User: Which surface of the target does this binder cover? The target is the MD-2-related lipid-recognition domain-containing protein from Culicidae, the mosquito family, and the binder is a 69-residue minibinder.
Target sequence: MYKFLLIAALVPAILAQTPVRQCPNGAGLPESVDINGCTTSPCPIQNGAPIQAVARGITSPVATNGMTSYIVIRLAGLQIPFPMPDGLEDACAVGTAPGTCPVSAGQTFDYTLDHEGQALALTGVTVQVEVGLRADDNSVIGCLLFDAQIVG
Starting binder sequence: LEEYVRLAERKMDENGITHPVIREGVRTAVRLVVSNYESYGAKDKDAKAKAFIQMLIDQAKETQAAEAQ

This is the structural model for those sequences.
Amino acid sequence: MYKFLLIAALVPAILAQTPVRQCPNGAGLPESVDINGCTTSPCPIQNGAPIQAVARGITSPVATNGMTSYIVIRLAGLQIPFPMPDGLEDACAVGTAPGTCPVSAGQTFDYTLDHEGQALALTGVTVQVEVGLRADDNSVIGCLLFDAQIVG
Amino acid sequence: LEEYVRLAERKMDENGITHPVIREGVRTAVRLVVSNYESYGAKDKDAKAKAFIQMLIDQAKETQAAEAQ
């Protein structure tokens, strides 16, 4: 009846960790990152499919009332700021637990970004994807960078 | 949308951007960003799209020059 507790608690593979690295801006990495369950680099991303990035253990170095999420796609030497759909960039409203904001200095929290994806003409190409959160003063609270290979 | 991709193609030709991966990157970036302006209902979409394209062209020139070194 309760035998499953032993098995589920001991399977770290359920907590997939996507290979990520620190952004060029030097902001702190989340403690763990799971992007579509990916455990490889480059991470294969199906063209046009939804992307979920779950970042756990983000520690803010500053106090802030608001947080703005952003994506930069780094492709062929280009740094492409990805415009966020209306409201998705407000990380206090979307992607964090209710009550996360206002954020205290030293506060640790989790962030989930769900993006609907978009079909691209570039298949087989590896891009670097930067995902970050900015405080109201525009300092970066946390940031991750990973390699994605667009398949399909 | 395709008028903006064609504009980017002309700008790349005018600026000597010939690297095939860089050119495809520019086309993809234009499609990504300009279609998103339509999703947002952005004010001044045409001006924003053209400014974005110019920024991409400037970046692409620098990227191609750096790779030649």

Model: It covers a largely greasy patch. On the target's strands lie Ile73, Leu75, Leu78, Gln79, Ile80 and Pro81; in its loops lie Ala76, Gly77, Phe82, Pro83, Gln118, Leu120, Ala121 and Leu122. Two binder helices sit on this patch. Helix 2 supplies Thr28, Ala29, Leu32, Val33, Asn36 and Tyr40, among others, while helix 3 supplies Phe52, Gln59 and Thr63. Every structure and every binding effect discussed here is computed; none has been measured.

User: Take the double mutation Asn36 to Phe and Thr63 to Leu. In the starting design, Asn36 on helix 2 contacts the target's Pro83 and hydrogen-bonds to its backbone, and Thr63 on helix 3 does the same at Gly77. What happens when both polar residues go?

Model: The modelled interface improves, and this mutant becomes the reference. Phe36 now lies against the target's Phe82, Pro83, Pro85 and Gln118, while Leu63 keeps its contact with Gly77. Two hydrogen bonds are lost, but the larger apolar side chains probably suit a greasy surface better. The two mutations are not separated, so neither earns the credit alone.

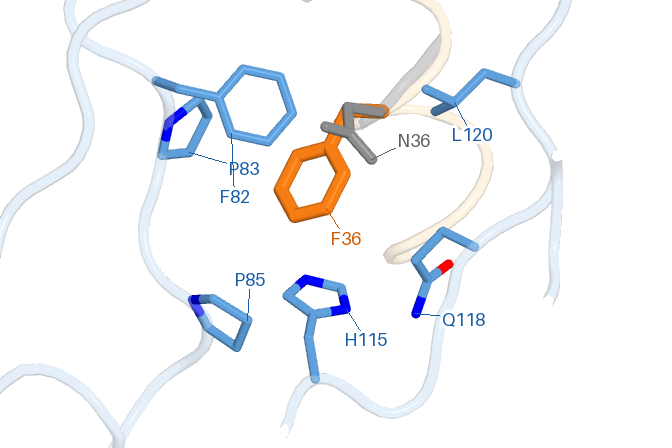
Asn36 to Phe, with the old side chain in gray, the new one in orange and the target's Phe82, Pro83, Pro85 and Gln118 among the residues in blue. Throughout, dashed lines are the polar contacts of just the one model drawn; the text counts only contacts that most of the models share.

User: Next, Leu32 to Val with Leu63 to Asp. Leu32, on helix 2, rests on the target's Ile73, Phe82 and Leu122, and Leu63 touches Gly77. Does the pair hold?

Model: No: predicted affinity is far lower, and the reference stays. The model no longer places the binder reliably, so there are no new contacts to read. Valine is smaller than leucine and aspartate brings a charge to an apolar area; either could plausibly hurt, and the mutant cannot say which does.

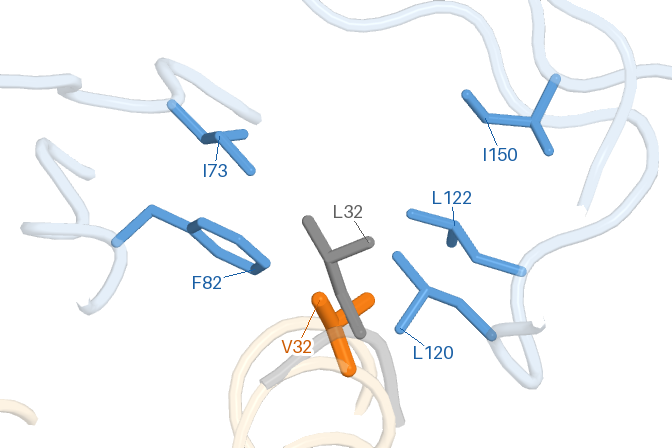
Leu32 to Val, near the target's Ile73, Phe82, Leu120 and Leu122.

User: What about Leu56 to Tyr together with Ala60 to Asp? Both residues are on helix 3. Leu56 lightly touches the target's Leu78 and Ile80, and Ala60 lightly touches Leu78.

Model: The modelled interface deteriorates badly, without a trustworthy placement for the binder, and the reference is unchanged. A bulkier ring and a negative charge both arrive beside apolar target residues, which is a likely source of trouble, though the share of each is unknown.

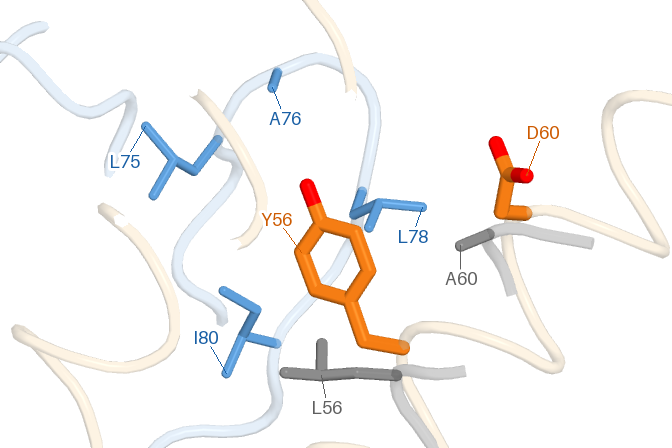
Leu56 to Tyr and Ala60 to Asp, beside the target's Leu75, Ala76, Leu78 and Ile80.

User: Now Leu56 to Trp with Gln59 to Phe. Gln59's side chain hydrogen-bonds to the backbone of the target's Gln79. Could two aromatic residues do better here?

Model: They are expected to hurt, and severely. The reference stands, and the mutant again has no dependable pose. Tryptophan is much larger than leucine and may not fit, while phenylalanine cannot replace glutamine's side-chain hydrogen bond. The two effects remain tangled.

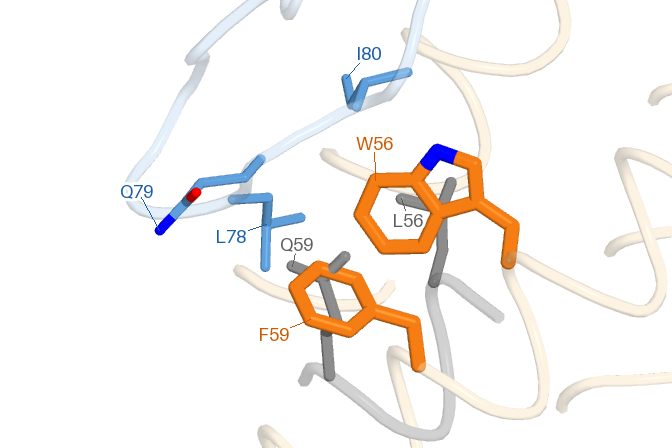
Leu56 to Trp and Gln59 to Phe, facing the target's Leu78, Gln79 and Ile80.

User: Back to helix 2, with Thr28 to Ala and Ser39 to Asp. Thr28 contacts the target's Leu75 and Val125. Ser39 contacts Gln118 and hydrogen-bonds to the backbone of Ala119.

Model: Predicted affinity is essentially level, so the reference is kept. Ala28 only grazes the target's Leu75 and Leu122, and Asp39 hydrogen-bonds to Gln118 instead. Leu32 also trades its Leu122 contact for Leu120. The pair seems tolerated, perhaps because aspartate can still make a polar contact, although opposing effects could be cancelling.

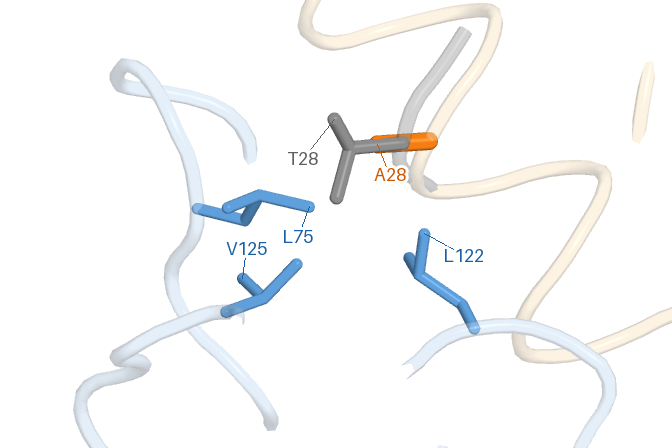
Thr28 to Ala, near the target's Leu75, Leu122 and Val125.

User: Consider Tyr40 to Gly with Leu56 to Lys. Tyr40, on helix 2, lies on the target's Pro85 and hydrogen-bonds to the backbone of Asp86; Leu56 still has its light contacts with Leu78 and Ile80.

Model: Predicted affinity falls steeply, the binder's position becomes uncertain, and the reference remains. Glycine has no side chain with which to keep Tyr40's contacts, and lysine puts a charge near apolar target residues. Either change is a reasonable suspect.

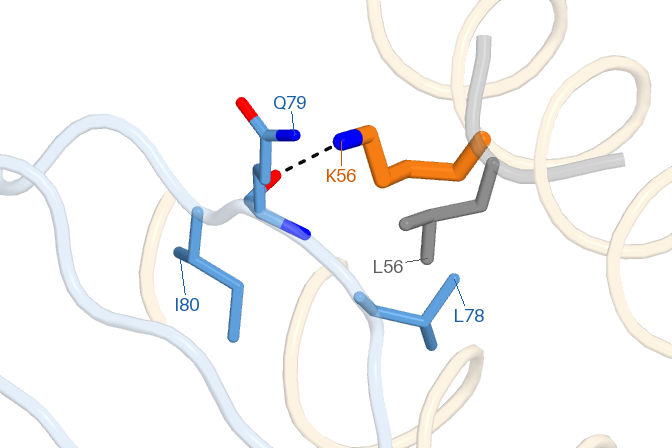
Leu56 to Lys, near the target's Leu78, Gln79 and Ile80.

User: Does Leu56 to Tyr fare differently when its partner is Leu1 to Phe? Leu1 sits in a loop at the binder's start and just reaches the target's Ala121.

Model: It does not. The modelled interface deteriorates sharply once more, with no reliable pose, and the reference is untouched. Tyrosine at position 56 has now fared badly in the predictions with two different partners, which makes its bulk or polarity a stronger suspect, but not a proven one.

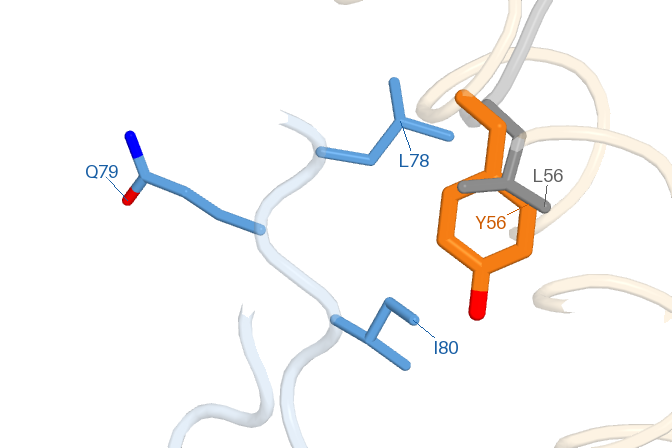
Leu56 to Tyr, beside the target's Leu78, Gln79 and Ile80.

User: Try Phe36 to His with Ser39 to Ala. Phe36 covers the target's Phe82, Pro83, Pro85 and Gln118, and Ser39 has its contacts with Gln118 and the backbone of Ala119.

Model: The predictions show no real change, and the reference carries on. His36 keeps Phe82, Pro83 and Gln118, adds a hydrogen bond to Gln118 and loses Pro85. Ala39 still touches Gln118. Histidine is aromatic as well as polar, which may be why it can stand in for phenylalanine here.

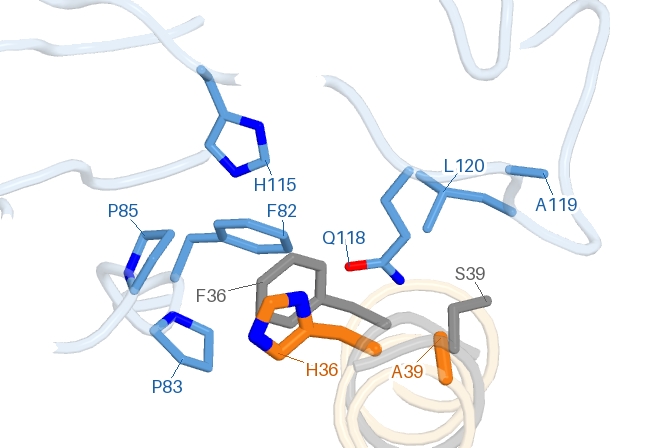
Phe36 to His and Ser39 to Ala, around the target's Phe82, Pro83, Gln118 and Ala119.

User: Then Tyr40 to Phe with Gln59 to Lys. Each old side chain hydrogen-bonds to the target's backbone, Tyr40 at Asp86 and Gln59 at Gln79.

Model: This mutant is expected to hurt binding, though it keeps a readable pose. The reference stays. Phe40 still rests on the target's Pro85 without the hydrogen bond, and Lys59 only skims Leu78 and Gln79. Losing two polar links at once is the likely cost, with the split between them unknown.

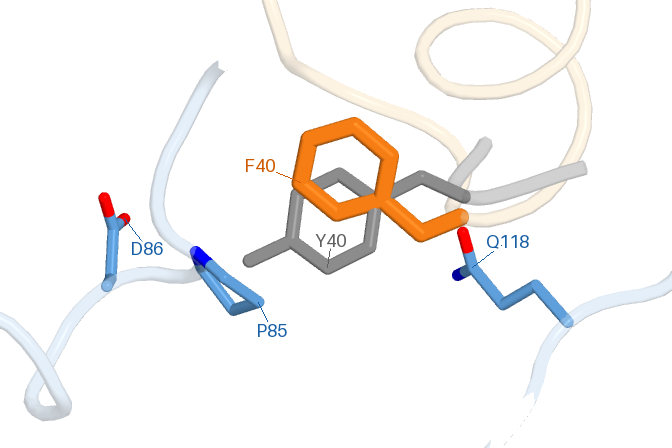
Tyr40 to Phe, near the target's Pro85, Asp86 and Gln118.

User: How about Ser39 to Val with Leu56 to Arg? Ser39 meets the target's Gln118 and Ala119, and Leu56 lies near Leu78 and Ile80.

Model: Predicted affinity is much lower, the model cannot settle the binder, and the reference is retained. Arginine's charge beside apolar target residues is a plausible cause, but valine at position 39 also removes a polar group, so the blame stays shared.

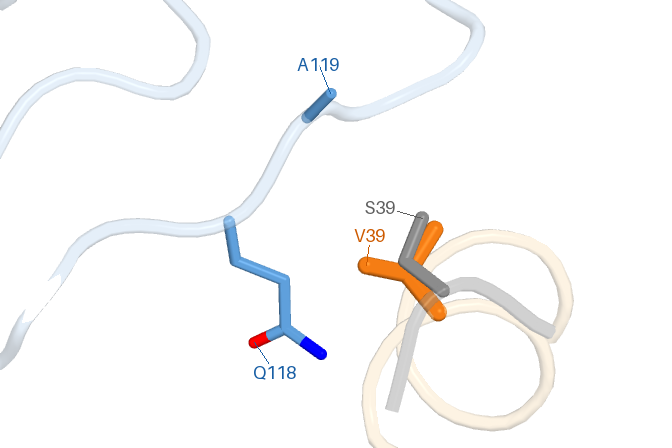
Ser39 to Val, near the target's Gln118 and Ala119.

User: Next, two helix 2 positions together: Ala29 to Ile and Leu32 to His. Ala29 sits on the target's Ile80, and Leu32 on Ile73, Phe82 and Leu122.

Model: The modelled interface deteriorates heavily and loses its defined pose; the reference does not move. Isoleucine may be too large where alanine fits, and histidine is more polar than its apolar target neighbours. The mutant does not tell these apart.

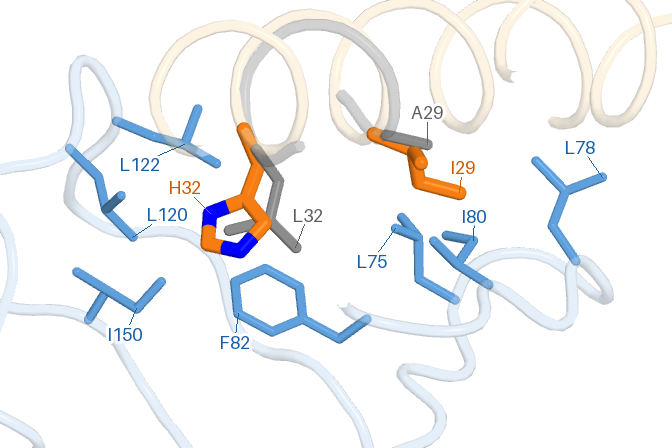
Ala29 to Ile and Leu32 to His, laid onto the earlier pose beside the target's Ile80, Phe82, Leu120 and Leu122.

User: Gln59 to Phe comes up again, now with Tyr40 to Thr. Tyr40 has its Pro85 contact and its hydrogen bond to the backbone of Asp86; Gln59 has its bond to that of Gln79.

Model: Predicted affinity is lower, but the binder stays in place, and the reference holds. Thr40 turns to the target's Gln118, Phe59 brushes Leu78, Gln79 and Pro81, and Ser39 gains a hydrogen bond to Gln118. The apolar ring probably does not repay the loss of glutamine's hydrogen bond, though threonine's smaller size may also matter.

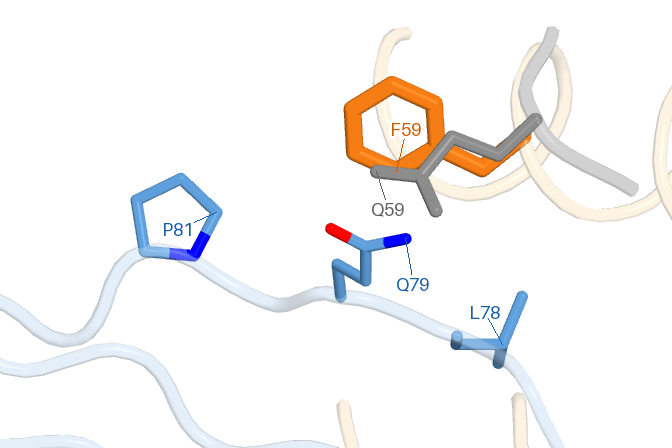
Gln59 to Phe, near the target's Leu78, Gln79 and Pro81.

User: What do Leu1 to Tyr and Leu63 to Gly do? Leu1 lightly touches the target's Ala121, and Leu63 rests on Gly77.

Model: Together they are expected to hurt. The reference is kept. Tyr1 makes a firmer contact with the target's Ala121, and Tyr40 gains a hydrogen bond to Asp86, but Gly63 has no lasting contact. Removing leucine's side chain is the likelier loss, since Tyr1 gains contact.

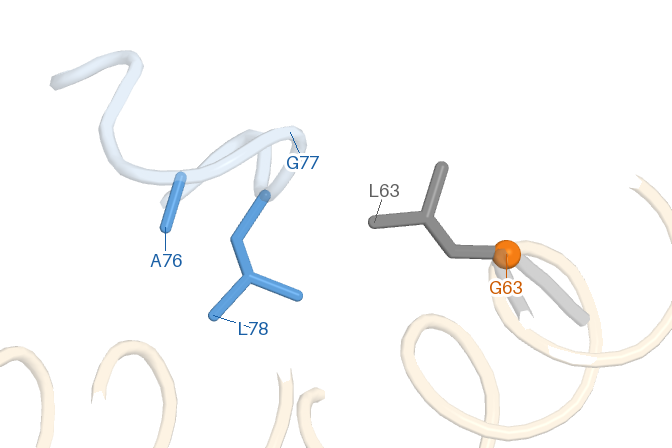
Leu63 to Gly, beside the target's Ala76, Gly77 and Leu78.

User: Now Ala29 to Lys with Leu56 to Met. Ala29 contacts the target's Ile80, and Leu56 lightly touches Ile80 and Leu78.

Model: The predicted loss is large, no convincing pose survives, and the reference stays. Methionine is a fairly mild swap for leucine, whereas lysine places a long, charged chain against Ile80. That makes lysine the more obvious suspect, without clearing methionine.

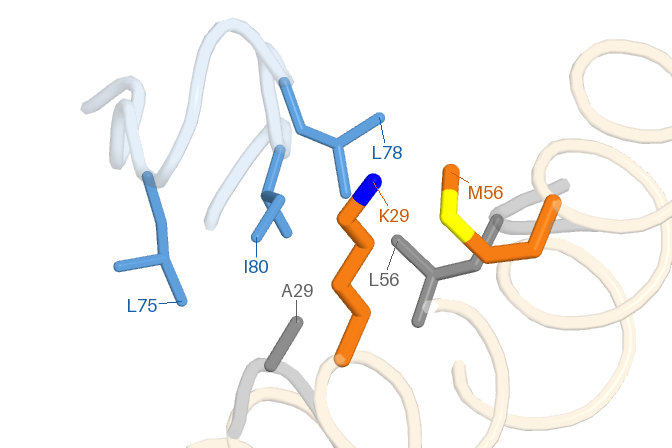
Ala29 to Lys and Leu56 to Met, near the target's Leu75, Leu78 and Ile80.

User: Here is Leu32 to Met with Glu67 to Ala. Leu32 covers the target's Ile73, Phe82 and Leu122, while Glu67, on helix 3, has no steady target contact.

Model: The modelled interface improves, and this mutant becomes the new reference. Met32 keeps all three contacts and adds the target's Ile80 and Leu120. Its long, flexible, apolar chain probably fills this area well. Ala67 still touches nothing steadily, so the contacts point to position 32, without excluding an indirect effect from 67.

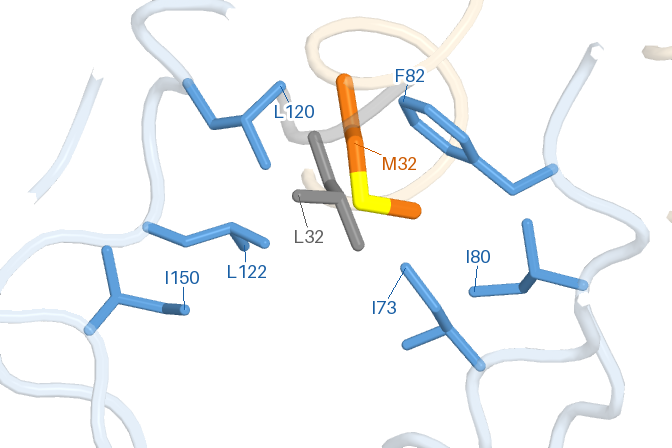
Leu32 to Met, among the target's Ile73, Ile80, Phe82, Leu120 and Leu122.

User: On that new reference, what of Ala29 to Pro with Phe36 to Gly? Ala29 meets the target's Ile80; Phe36 meets Phe82, Pro83, Pro85, His115 and Gln118.

Model: Predicted affinity collapses along with the pose, and the reference is unchanged. Proline tends to disrupt helices, and glycine discards the whole aromatic contact. Both are probably harmful, in unknown proportion.

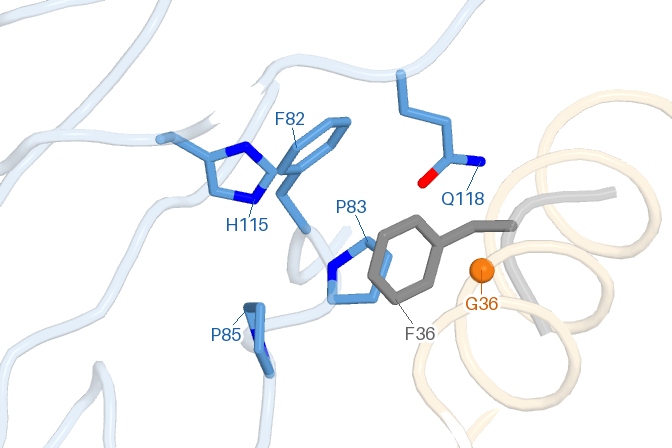
Phe36 to Gly, near the target's Phe82, Pro83, Pro85, His115 and Gln118.

User: Then Thr28 to Ile with Met32 to Ile. Thr28 touches the target's Leu75 and Leu122, and Met32 spans Ile73, Ile80, Phe82, Leu120 and Leu122.

Model: Predicted affinity barely shifts, so the reference remains. Ile28 adds the target's Val125 to its contacts, but Ile32 keeps only Phe82. A gain at one position may be offsetting a loss at the other; the mutant cannot confirm it.

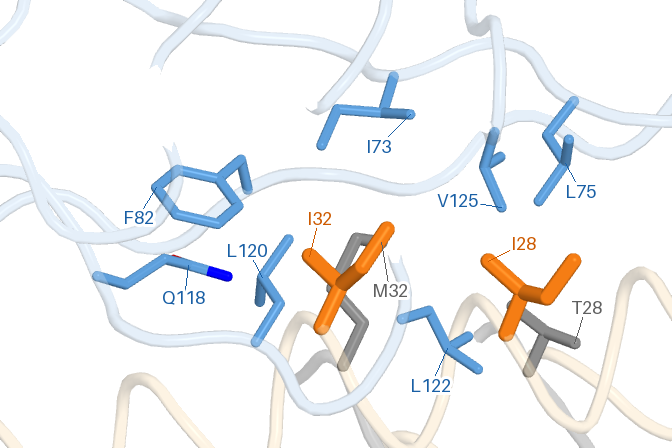
Thr28 to Ile and Met32 to Ile, near the target's Ile73, Leu75, Phe82, Leu122 and Val125.

User: Next, Val33 to Met with Tyr40 to Lys. Val33 rests on the target's Pro83, and Tyr40 has its Pro85 contact and its hydrogen bond to the backbone of Asp86.

Model: Predicted affinity is far higher, and this mutant takes over as the reference. Met33 reaches the target's Ile80 and Phe82, Lys40 hydrogen-bonds to Gln118, and Leu56 now packs firmly against Leu78. Some contacts of Thr28, Met32 and Phe36 disappear. Methionine's longer apolar chain plausibly helps, but lysine's part is not isolated.

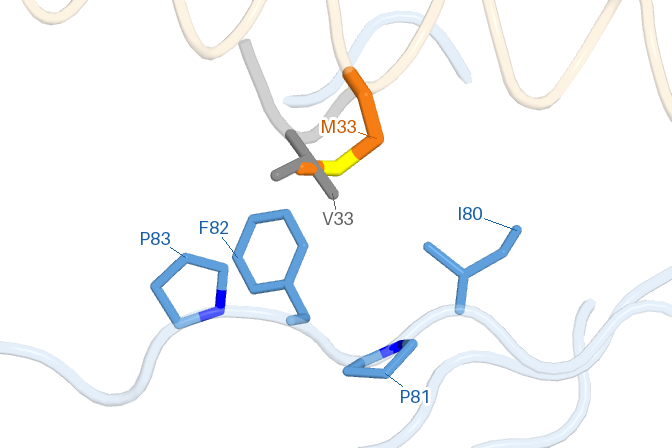
Val33 to Met, beside the target's Ile80, Pro81, Phe82 and Pro83.

User: And Gly25 to Leu with Arg31 to Lys? Both are on helix 2. Gly25 lightly touches the target's Leu75, Ala76 and Leu78, and Arg31 lightly touches Ala121.

Model: The modelled interface deteriorates, and the reference stands. Leu25 packs more fully on the same three target residues, and Lys31 still only grazes Ala121, but Leu56 loses its contact with Leu78. The added contacts do not explain the decline; crowding near Leu78 is one possibility.

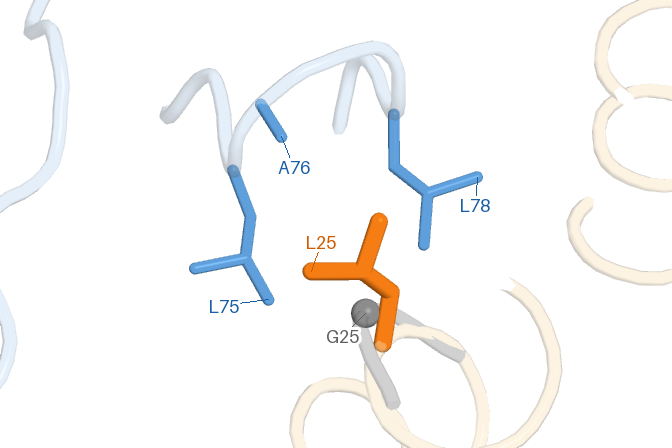
Gly25 to Leu, near the target's Leu75, Ala76 and Leu78.

User: Which design is best overall, then?

Model: It is the mutant with Val33 to Met and Tyr40 to Lys, which also carries Asn36 to Phe, Thr63 to Leu, Leu32 to Met and Glu67 to Ala. Its predicted affinity is far higher than the starting design's, and the model is confident of its interface.
Best binder sequence: LEEYVRLAERKMDENGITHPVIREGVRTAVRMMVSFYESKGAKDKDAKAKAFIQMLIDQAKELQAAAAQ

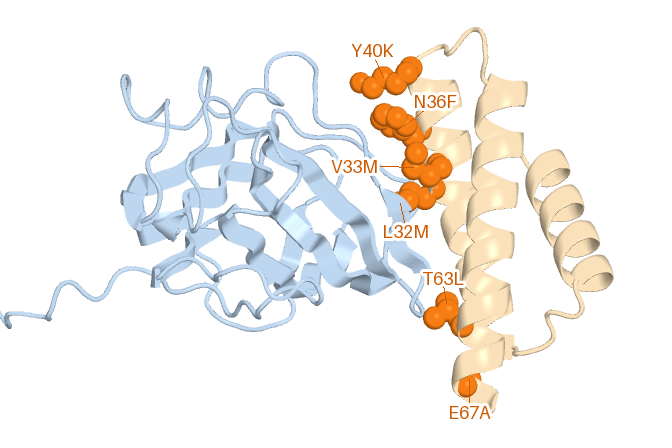
The whole complex, with the target in pale blue, the binder in pale orange and the side chains changed from the start as orange spheres.

User: What does this target surface want from a binder?

Model: The predictions favor an apolar helix 2 face with a few well-placed polar contacts. Position 32 should be apolar and reach the target's Ile73, Ile80, Leu120 and Leu122; methionine does this, and isoleucine is tolerated alongside Thr28 to Ile. Methionine at 33 suits Ile80 and Phe82. Position 36 favors an aromatic residue against Phe82, Pro83 and Gln118, with histidine about as good as phenylalanine in its one pairing.

Position 29 is best left as alanine against Ile80: isoleucine, lysine and proline all accompany large predicted losses. Leucine at 56 also looks hard to replace, since every mutant that changes it is predicted to fare far worse, though never with that mutation alone. On helix 3, keep glutamine at 59 for its hydrogen bond to Gln79's backbone, and leucine at 63 near Gly77 and Leu78. Position 40 can use lysine to reach Gln118, at least alongside Met33, while phenylalanine, threonine and glycine appear only in mutants with lower predicted affinity.

Avoid placing charge or extra bulk against Leu78 and Ile80, and don't assume that more contact means higher predicted affinity, as the mutant with Gly25 to Leu suggests. Most mutations came in pairs, so these are leads to test singly, not settled rules.